Fitting a nanobody to a CdiI immunity protein

How does a binder grip a surface where charged, polar and greasy side chains lie side by side? That is the problem posed by this largely helical site on a CdiI immunity protein domain-containing protein from Gammaproteobacteria. Covering a nonpolar patch is favorable, but polar groups buried along with it need partners to replace the water they lose.

The target sequence: MKDFINIHDYIISSEIVGDWDGQEEEVTDRINSMIHQAYNMFPEDVSTESAEKLFDELWAAVAGQEFVIEAEYDELESWLDTFVRQKLDEIEYD

The starting nanobody: QVQLQESGGGTVQPGGSLKLSCSAAPEIAAAAKNMGWFRQAPGQEREFVAGIYWREGYAYYADSVKGRFTISRDNAMNAVYLQMNSVKAEDTAVYYCAATTSLFILRSSEEYDYWGQGTQVTVSS

Here is the predicted structure of the unmutated complex.
Amino acid sequence: MKDFINIHDYIISSEIVGDWDGQEEEVTDRINSMIHQAYNMFPEDVSTESAEKLFDELWAAVAGQEFVIEAEYDELESWLDTFVRQKLDEIEYD
Amino acid sequence: QVQLQESGGGTVQPGGSLKLSCSAAPEIAAAAKNMGWFRQAPGQEREFVAGIYWREGYAYYADSVKGRFTISRDNAMNAVYLQMNSVKAEDTAVYYCAATTSLFILRSSEEYDYWGQGTQVTVSS
Repeated sequence: MKDFINIHDYIISSEIVGDWDGQEEEVTDRINSMIHQAYNMFPEDVSTESAEKLFDELWAAVAGQEFVIEAEYDELESWLDTFVRQKLDEIEYD
Repeated sequence: QVQLQESGGGTVQPGGSLKLSCSAAPEIAAAAKNMGWFRQAPGQEREFVAGIYWREGYAYYADSVKGRFTISRDNAMNAVYLQMNSVKAEDTAVYYCAATTSLFILRSSEEYDYWGQGTQVTVSS
């Protein structure tokens, strides 16, 4: 159930994003923004296991990736929407 | 129509505490994804103080206030708060409540859509 997911457990710190030559706060902000939006896209009956898997896959997709900082906000939002919808469909099948 | 309304400003001694409140109109409370506080001292640009994800409650801060100020919200009351502790002379400013429909954490005033009229905070010896 979505209500049992504590999103604060998935929020990252600037210490784990790597070296971005002074852009670490912005990269961290963008990733945490995407984590919040992914949470908002979860169906009310999402399991904690499925949510954790999606958050892990999101991190794997964005960690160290230049598009996180280079994309416009609209482009990043569109990418995230597609990513989350695709992953939610895959989890339901599994 | 009144969109955001701040209250709680006043005079406080250095090292003291003050709590600001912001009331959001129902349409703003329904639309906002992030809410925050900015401040502006005379002759300065409006600067970010603190923000919060309206629904989730995740808070983020400017470095200058981290550890001293706490942003919080009450979704039932359509309210956002700024608890100011250990205040300093440089905290003297007009404080503005702001809201955005962006899903992103934004620390620049140009990125916020809705604004209150401001409330004066004065830190005086």

Residues are numbered sequentially along each chain, not by an antibody scheme. All structures and binding outcomes here are computed, and none has been measured.

At the start, the binder's CDR2 loop lies against the target's Ile7, His8, Ile11 and His36. CDR3 reaches the target's Ser33, Gln37, Tyr73, Leu76 and Glu77, and its Arg107 forms salt bridges with the target's Glu25 and Asp29. Each variant is built on the best design so far and compared with it, and substitutions always refer to the binder.

1. Is the E56S variant a stronger binder than the starting design? Prediction: no, much weaker. Glu56 in CDR2 rests against the target's Ile7 and His36 and hydrogen-bonds to its Asn40. With serine, the binder cannot be placed with confidence. The shorter side chain may give up contacts that this design depends on.

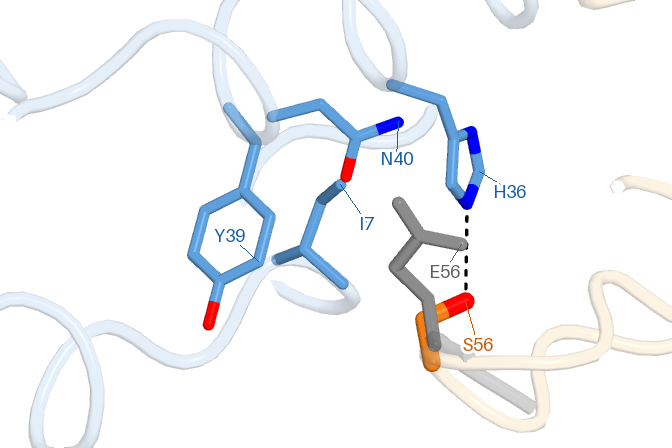
E56S near the target's Ile7, His36 and Asn40, with the old side chain gray, the new one orange and target residues blue. The close-ups each come from a single predicted structure, whose polar contacts are dashed; the discussion ignores those that don't recur across predictions.

2. Could you say whether L103S+F104Y+I105S improves affinity? Prediction: no, affinity drops sharply. In CDR3, Leu103 touches the target's Gln37 and Glu77, Phe104 its Ser33, Tyr73 and Leu76, and Ile105 its Asp29. No reliable binding arrangement emerges for the variant. Making this nonpolar stretch more polar plausibly weakens its packing, though no single substitution can be blamed.

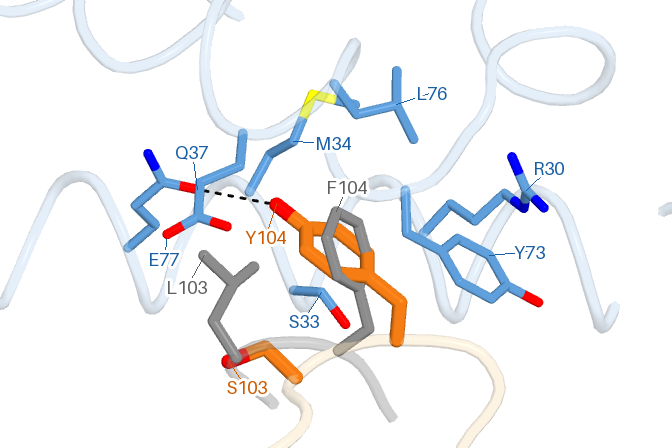
F104Y and L103S with the target's Ser33, Gln37, Tyr73, Leu76 and Glu77.

3. Does the N34Q+E56S+F104W variant bind the target more tightly? Prediction: yes, far more tightly, and all three substitutions are carried forward. Trp104 keeps the phenylalanine's contacts and extends to the target's Arg30, Met34, Gln37 and Glu77, suggesting room for its larger ring. Ser56 gives up the bond to the target's Asn40, but touches Ile7 and hydrogen-bonds to His36 and, through a backbone interaction, His8. Position 34 in CDR1 makes no lasting contact before or after.

Elsewhere, the binder's Lys33 bonds to the target's Asn40, Arg55 engages the target's Asp3 and Tyr39, and Leu103 leaves the target's Glu77. This variant cannot apportion the credit, but since E56S alone does badly, its effect evidently depends on context.

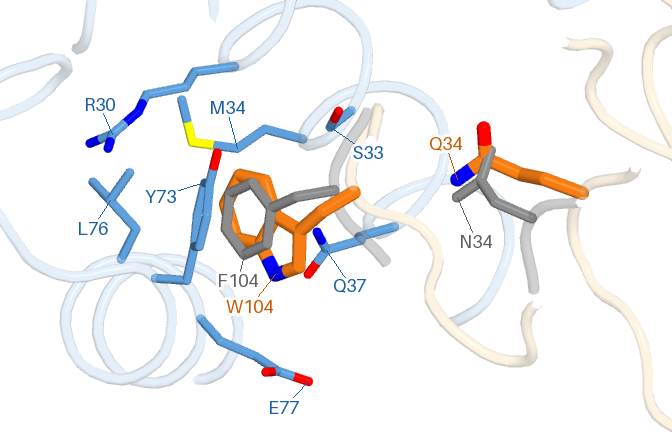
F104W and N34Q, with the target's Arg30, Met34, Gln37, Tyr73, Leu76 and Glu77.

4. Is binding preserved, improved or reduced following Y58Q? Prediction: greatly reduced. Tyr58 in CDR2 lies against the target's His8, Ile11 and His36, and glutamine keeps only the last two. Hydrogen bonds from the binder's Lys33 and Tyr53 also disappear. A flexible amide is probably a poor stand-in for a flat ring among these side chains.

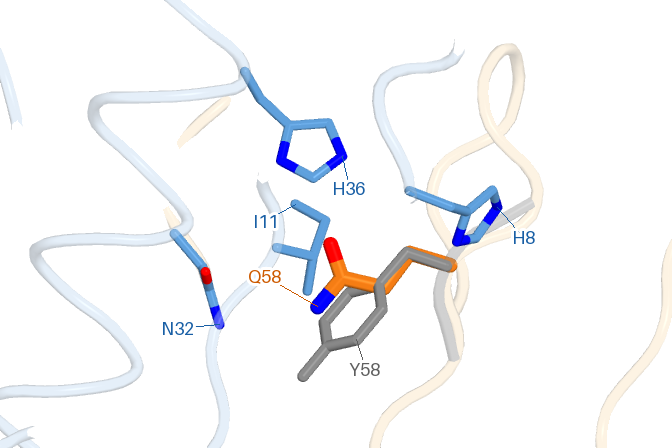
Y58Q beside the target's His8, Ile11, Asn32 and His36.

5. Is the I105Y variant stronger than the best design so far? Prediction: no, much weaker. Ile105 leans on the target's Asp29 and shares a backbone hydrogen bond with its Ser33. Tyrosine leaves the binder's position uncertain. Its long ring may be hard to accommodate where the loop runs so close to the helix.

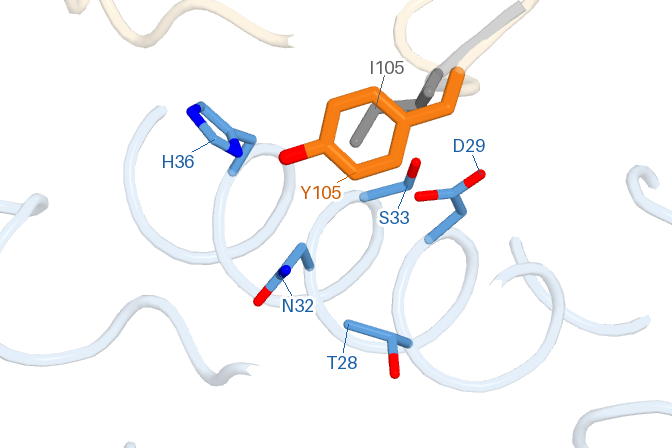
I105Y near the target's Asp29, Asn32 and Ser33.

6. Would W104F improve affinity for the target? Prediction: no, affinity falls steeply. Restoring phenylalanine removes the broad ring that spans the target's Arg30, Met34, Tyr73, Leu76 and their neighbors, and no dependable complex is found. This isolates position 104: with Gln34 and Ser56 present, the predicted gain needs tryptophan, probably because it fills the space between the helices more completely.

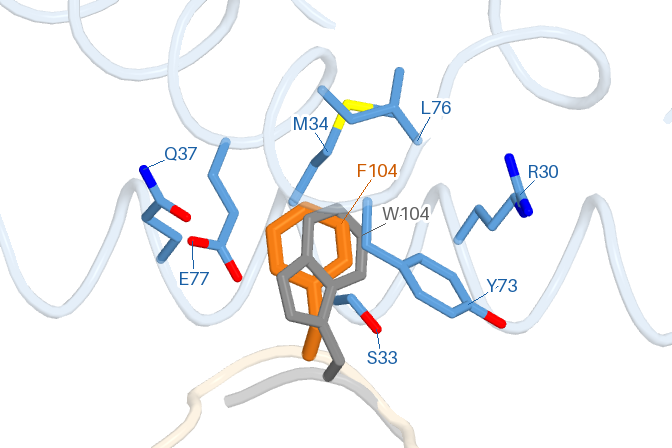
W104F among the target's Arg30, Met34, Tyr73 and Leu76.

7. Does the Y53T variant hold the target more tightly? Prediction: no, binding is far weaker. Tyr53 in CDR2 hydrogen-bonds to the target's Ser33 and rests on its His36. The threonine variant has no well-defined placement. Threonine also has a hydroxyl, but presumably lacks the reach and surface of the ring.

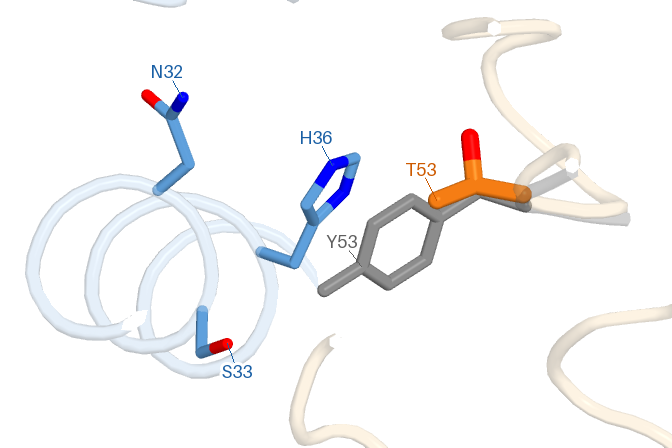
Y53T beside the target's Asn32, Ser33 and His36.

8. Is binding preserved, improved or reduced after K33R+G57A+Y58V? Prediction: greatly reduced. Beforehand, the binder's Lys33 bonds to the target's Asn40, Gly57 grazes its His8, and Tyr58 covers its His8, Ile11 and His36. The variant cannot be positioned reliably. Losing the ring at 58 fits the Y58Q result, although the other substitutions may contribute.

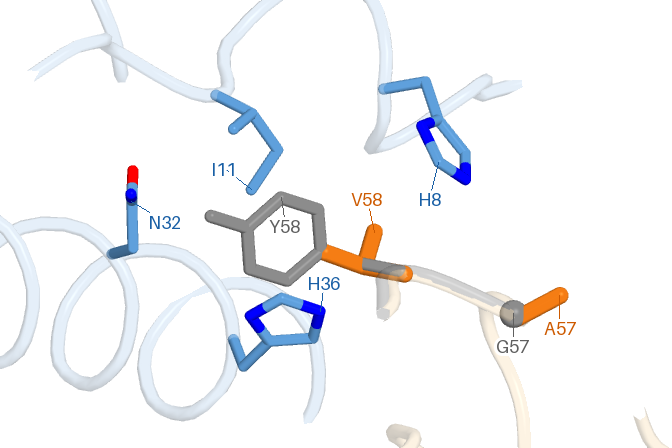
Y58V and G57A, laid onto the earlier design's pose, near the target's His8, Ile11 and His36.

9. Is the S56L variant a stronger binder? Prediction: no, weaker. Leucine still touches the target's Ile7 and adds its Tyr39, but loses serine's hydrogen bonds with His8 and His36. The binder's Arg55 also leaves that tyrosine, and Lys33 loses its bond. Extra nonpolar contact apparently does not repay the loss of a compact polar fit.

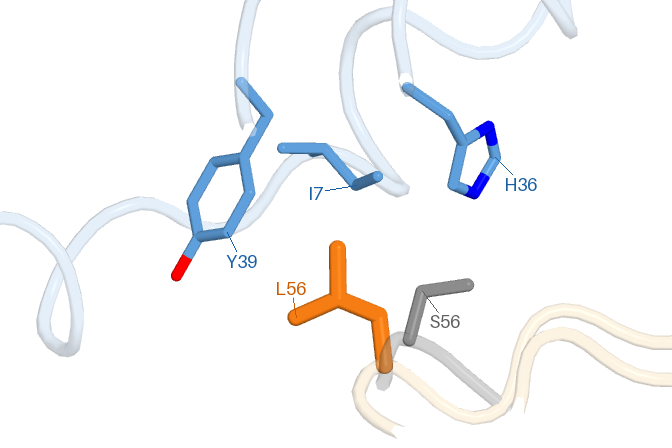
S56L near the target's Ile7, His36 and Tyr39.

10. Could you tell whether Y53D improves affinity? Prediction: no, it drops sharply. Aspartate only brushes the target's His36 and Asn40, with no bond to its Ser33. The binder's Trp104 gains a hydrogen bond to the target's Glu77, while Lys33 and Arg55 lose their polar links. A short, charged side chain seems unable to replace the ring's cover of the target's His36.

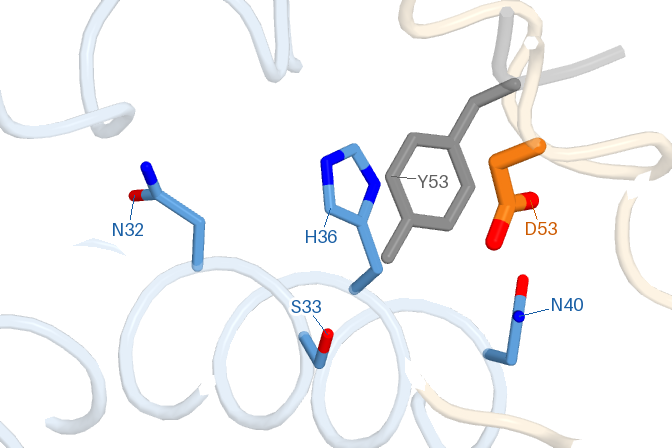
Y53D with the target's Ser33, His36 and Asn40.

11. Does the L103Y variant bind more tightly than the best design so far? Prediction: no, far more weakly. Leu103 now sits against the target's Gln37 and Asn40, and with tyrosine there is no trustworthy binding geometry. A longer, rigid ring may crowd this helix face, though there are no new contacts to confirm that.

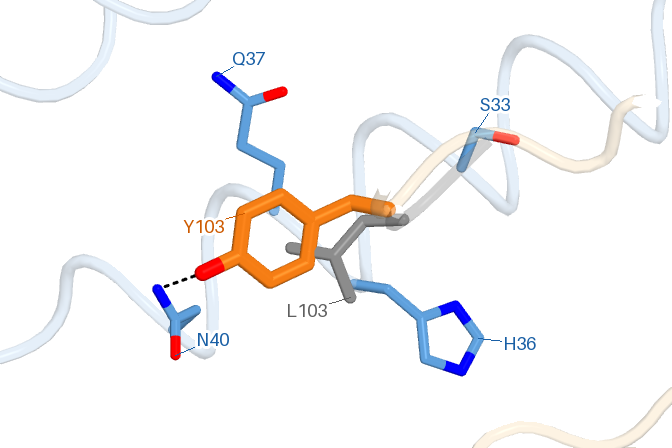
L103Y beside the target's His36, Gln37 and Asn40.

12. Is binding preserved, improved or reduced following R55Y+S56D+I105F? Prediction: greatly reduced. Tyr55 trades arginine's links to the target's Asp3 and Tyr39 for a hydrogen bond to its Asn40. Asp56 keeps only the bond to the target's His36. Phe105 retains the backbone bond and spreads across the target's Asp29, Asn32 and Ser33.

The binder's Trp104 gains a bond to the target's Glu77, but Lys33 and Tyr53 lose theirs and Leu103 leaves the target's Asn40. A disturbed CDR2 may outweigh the added packing, although the substitutions cannot be separated.

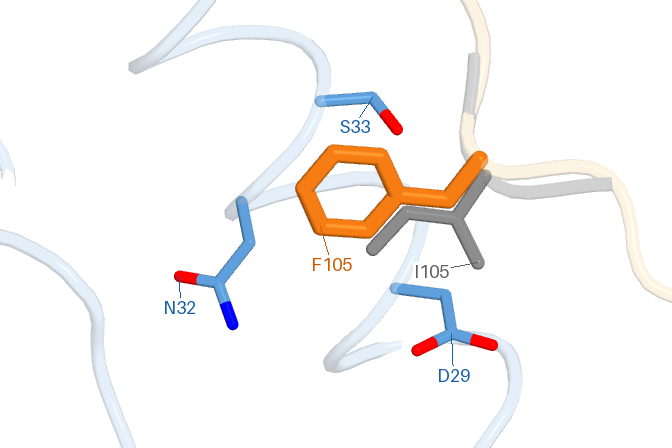
I105F against the target's Asp29, Asn32 and Ser33.

13. Is the Y53S variant a stronger binder? Prediction: no, much weaker. Serine replaces the tyrosine that reaches the target's Ser33 and His36, and the complex becomes uncertain. As with threonine, a hydroxyl on a short side chain appears insufficient.

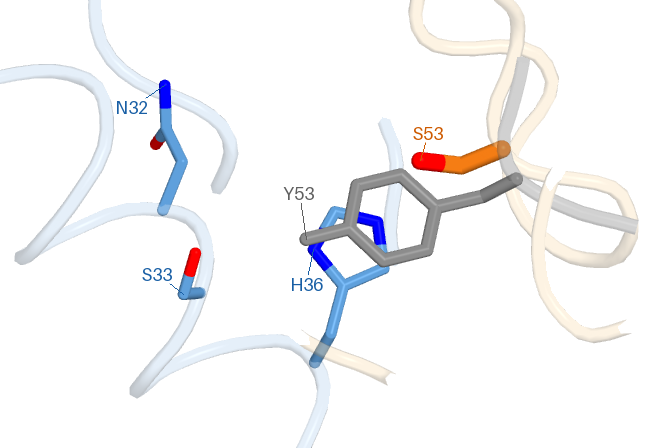
Y53S near the target's Asn32, Ser33 and His36.

14. Would K33I+Y58Q+I105K raise affinity? Prediction: no, affinity falls steeply. Isoleucine cannot make the side-chain bond from the binder's Lys33 to the target's Asn40, and glutamine removes the ring at 58. Lys105 might in principle pair with the target's Asp29, but no credible arrangement emerges to show it. Y58Q is already costly alone, so little can be concluded about the other two.

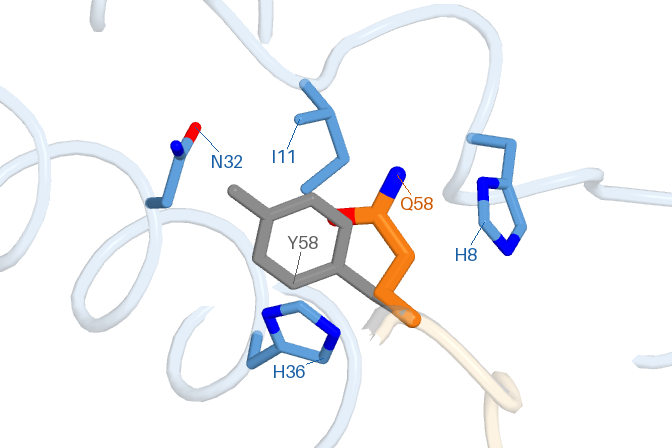
Y58Q, laid onto the earlier design's pose, with the target's His8, Ile11 and His36.

15. Does the R55N variant bind the target more tightly? Prediction: no, binding is essentially unchanged, and arginine stays. Asparagine loses the salt bridge to the target's Asp3 and the hydrogen bond and packing with its Tyr39. The binder's Lys33 and Tyr53 lose their hydrogen bonds too, and Ser56 leaves the target's Ile7. The contacts do not explain this tolerance, which suggests that these links matter less than they appear to.

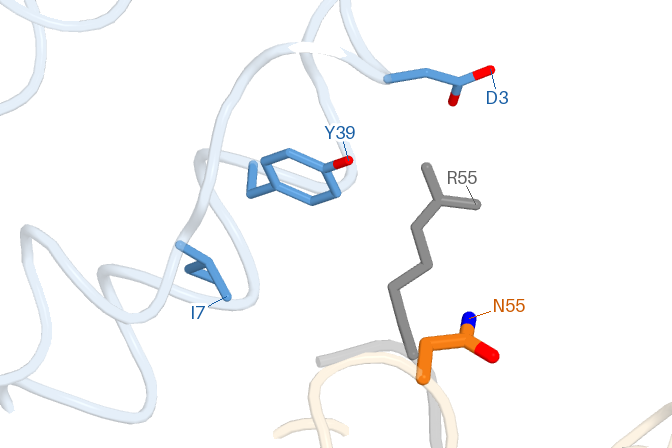
R55N near the target's Asp3, Ile7 and Tyr39.

16. Is binding preserved, improved or reduced following S108R? Prediction: improved, and Arg108 is carried forward. Neither serine nor arginine at this CDR3 position steadily touches the target. The binder's Trp104 gains a hydrogen bond to the target's Glu77, while Lys33 loses its bond to Asn40, but that exchange also occurs in poor variants. Direct contacts therefore leave the gain unexplained. Attraction to this acidic target, or a change in loop shape, might contribute.

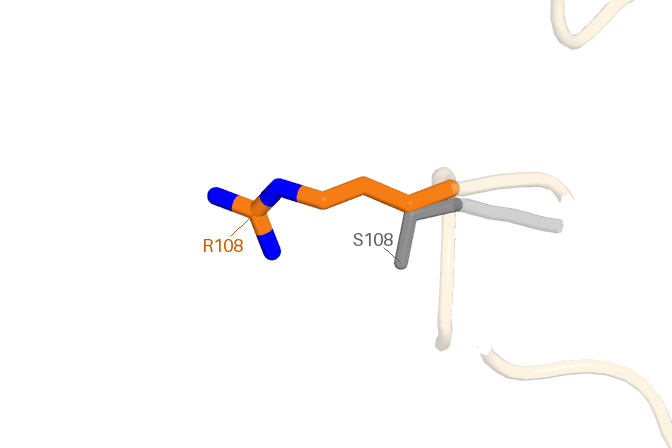
S108R, with no target residue close enough to be drawn.

17. Is the Y58F variant stronger than the best design so far? Prediction: no, equivalent, and tyrosine stays. In the current design, Tyr58 also hydrogen-bonds to the target's Asn32 and has a backbone bond with its His8. Phenylalanine loses both but still covers the target's His8, Ile11 and His36, while the binder's Leu106 gains contact with the target's Tyr73. Set beside Y58Q, this suggests that the ring matters more than the hydroxyl.

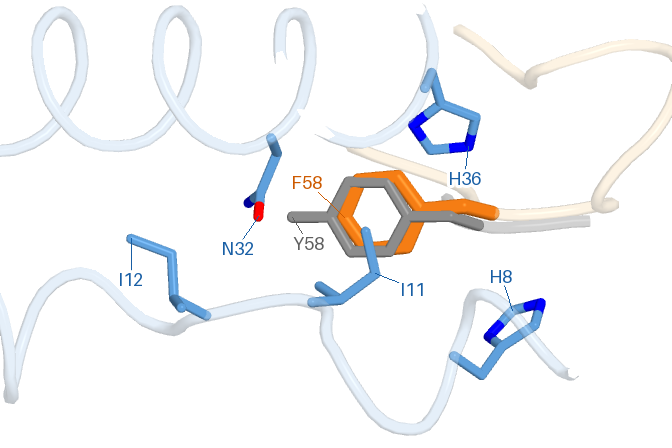
Y58F among the target's His8, Ile11, Asn32 and His36.

18. Could you say whether S56K improves affinity? Prediction: no, it drops sharply. Like leucine, lysine touches the target's Ile7 and Tyr39 but loses the hydrogen bonds with its His8 and His36. The binder's Arg55 also lets go of the target, though R55N suggests that this alone is tolerable. The likelier cost is a long, charged side chain where serine fits closely.

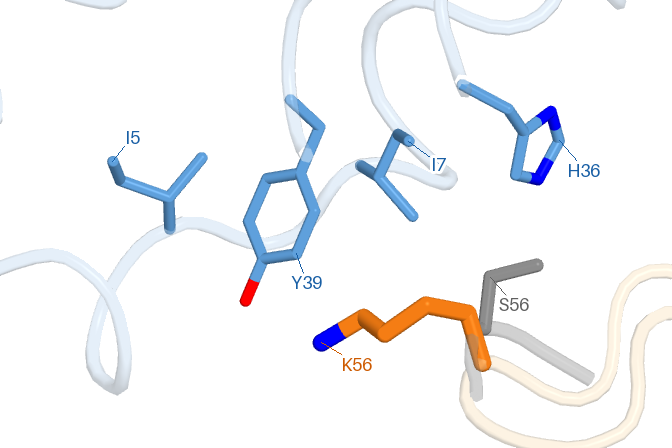
S56K near the target's Ile7, His36 and Tyr39.

19. Does the Y53L variant bind more tightly? Prediction: no, binding is weaker. Leucine keeps contact with the target's His36 but cannot hydrogen-bond to its Ser33. The binder's Arg55 loses its partners, and Leu106 gains the target's Tyr73. The decline is milder than those with threonine, aspartate or serine, suggesting that nonpolar bulk does part of tyrosine's job.

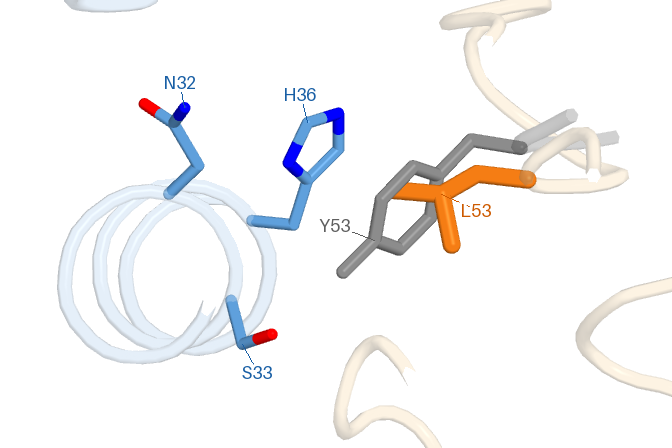
Y53L beside the target's Asn32, Ser33 and His36.

The best design overall is variant 16, which carries N34Q+E56S+F104W+S108R. It is predicted to bind far better than the starting nanobody, with a confidently modelled interface.

Its sequence: QVQLQESGGGTVQPGGSLKLSCSAAPEIAAAAKQMGWFRQAPGQEREFVAGIYWRSGYAYYADSVKGRFTISRDNAMNAVYLQMNSVKAEDTAVYYCAATTSLWILRRSEEYDYWGQGTQVTVSS

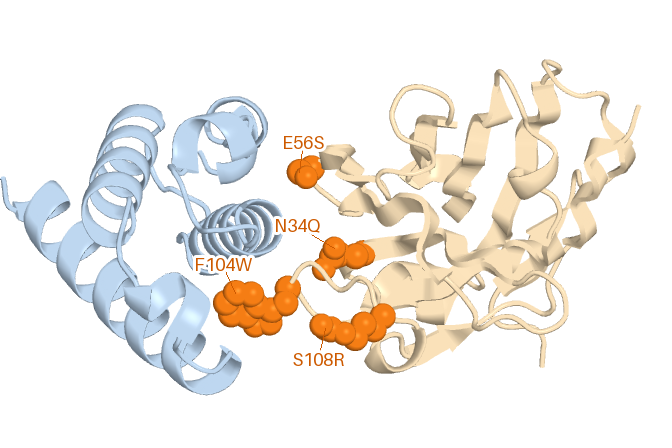
The final complex, with the target pale blue, the binder pale orange and side chains that differ from the start as orange spheres.

So what does this target want from a binder? In CDR3, the predictions favor tryptophan at 104, reaching the target's Arg30, Met34, Tyr73, Leu76 and Glu77, flanked by aliphatic Leu103 and Ile105. Arginine is favored at 108 despite making no steady contact. Arg107 pairs with the target's Glu25 and Asp29, but its importance is untested, as is the separate contribution of Gln34.

In CDR2, the predictions favor tyrosine at 53, against the target's Ser33 and His36, and either tyrosine or phenylalanine at 58, against its His8, Ile11 and His36. At 56 they favor a small, hydrogen-bonding serine in the design that also carries Trp104 and Gln34. The salt bridge from position 55 appears dispensable. They argue against short polar side chains at 53, losing the ring at 58, leucine or lysine at 56, tyrosine at 103 or 105, and shrinking the ring at 104.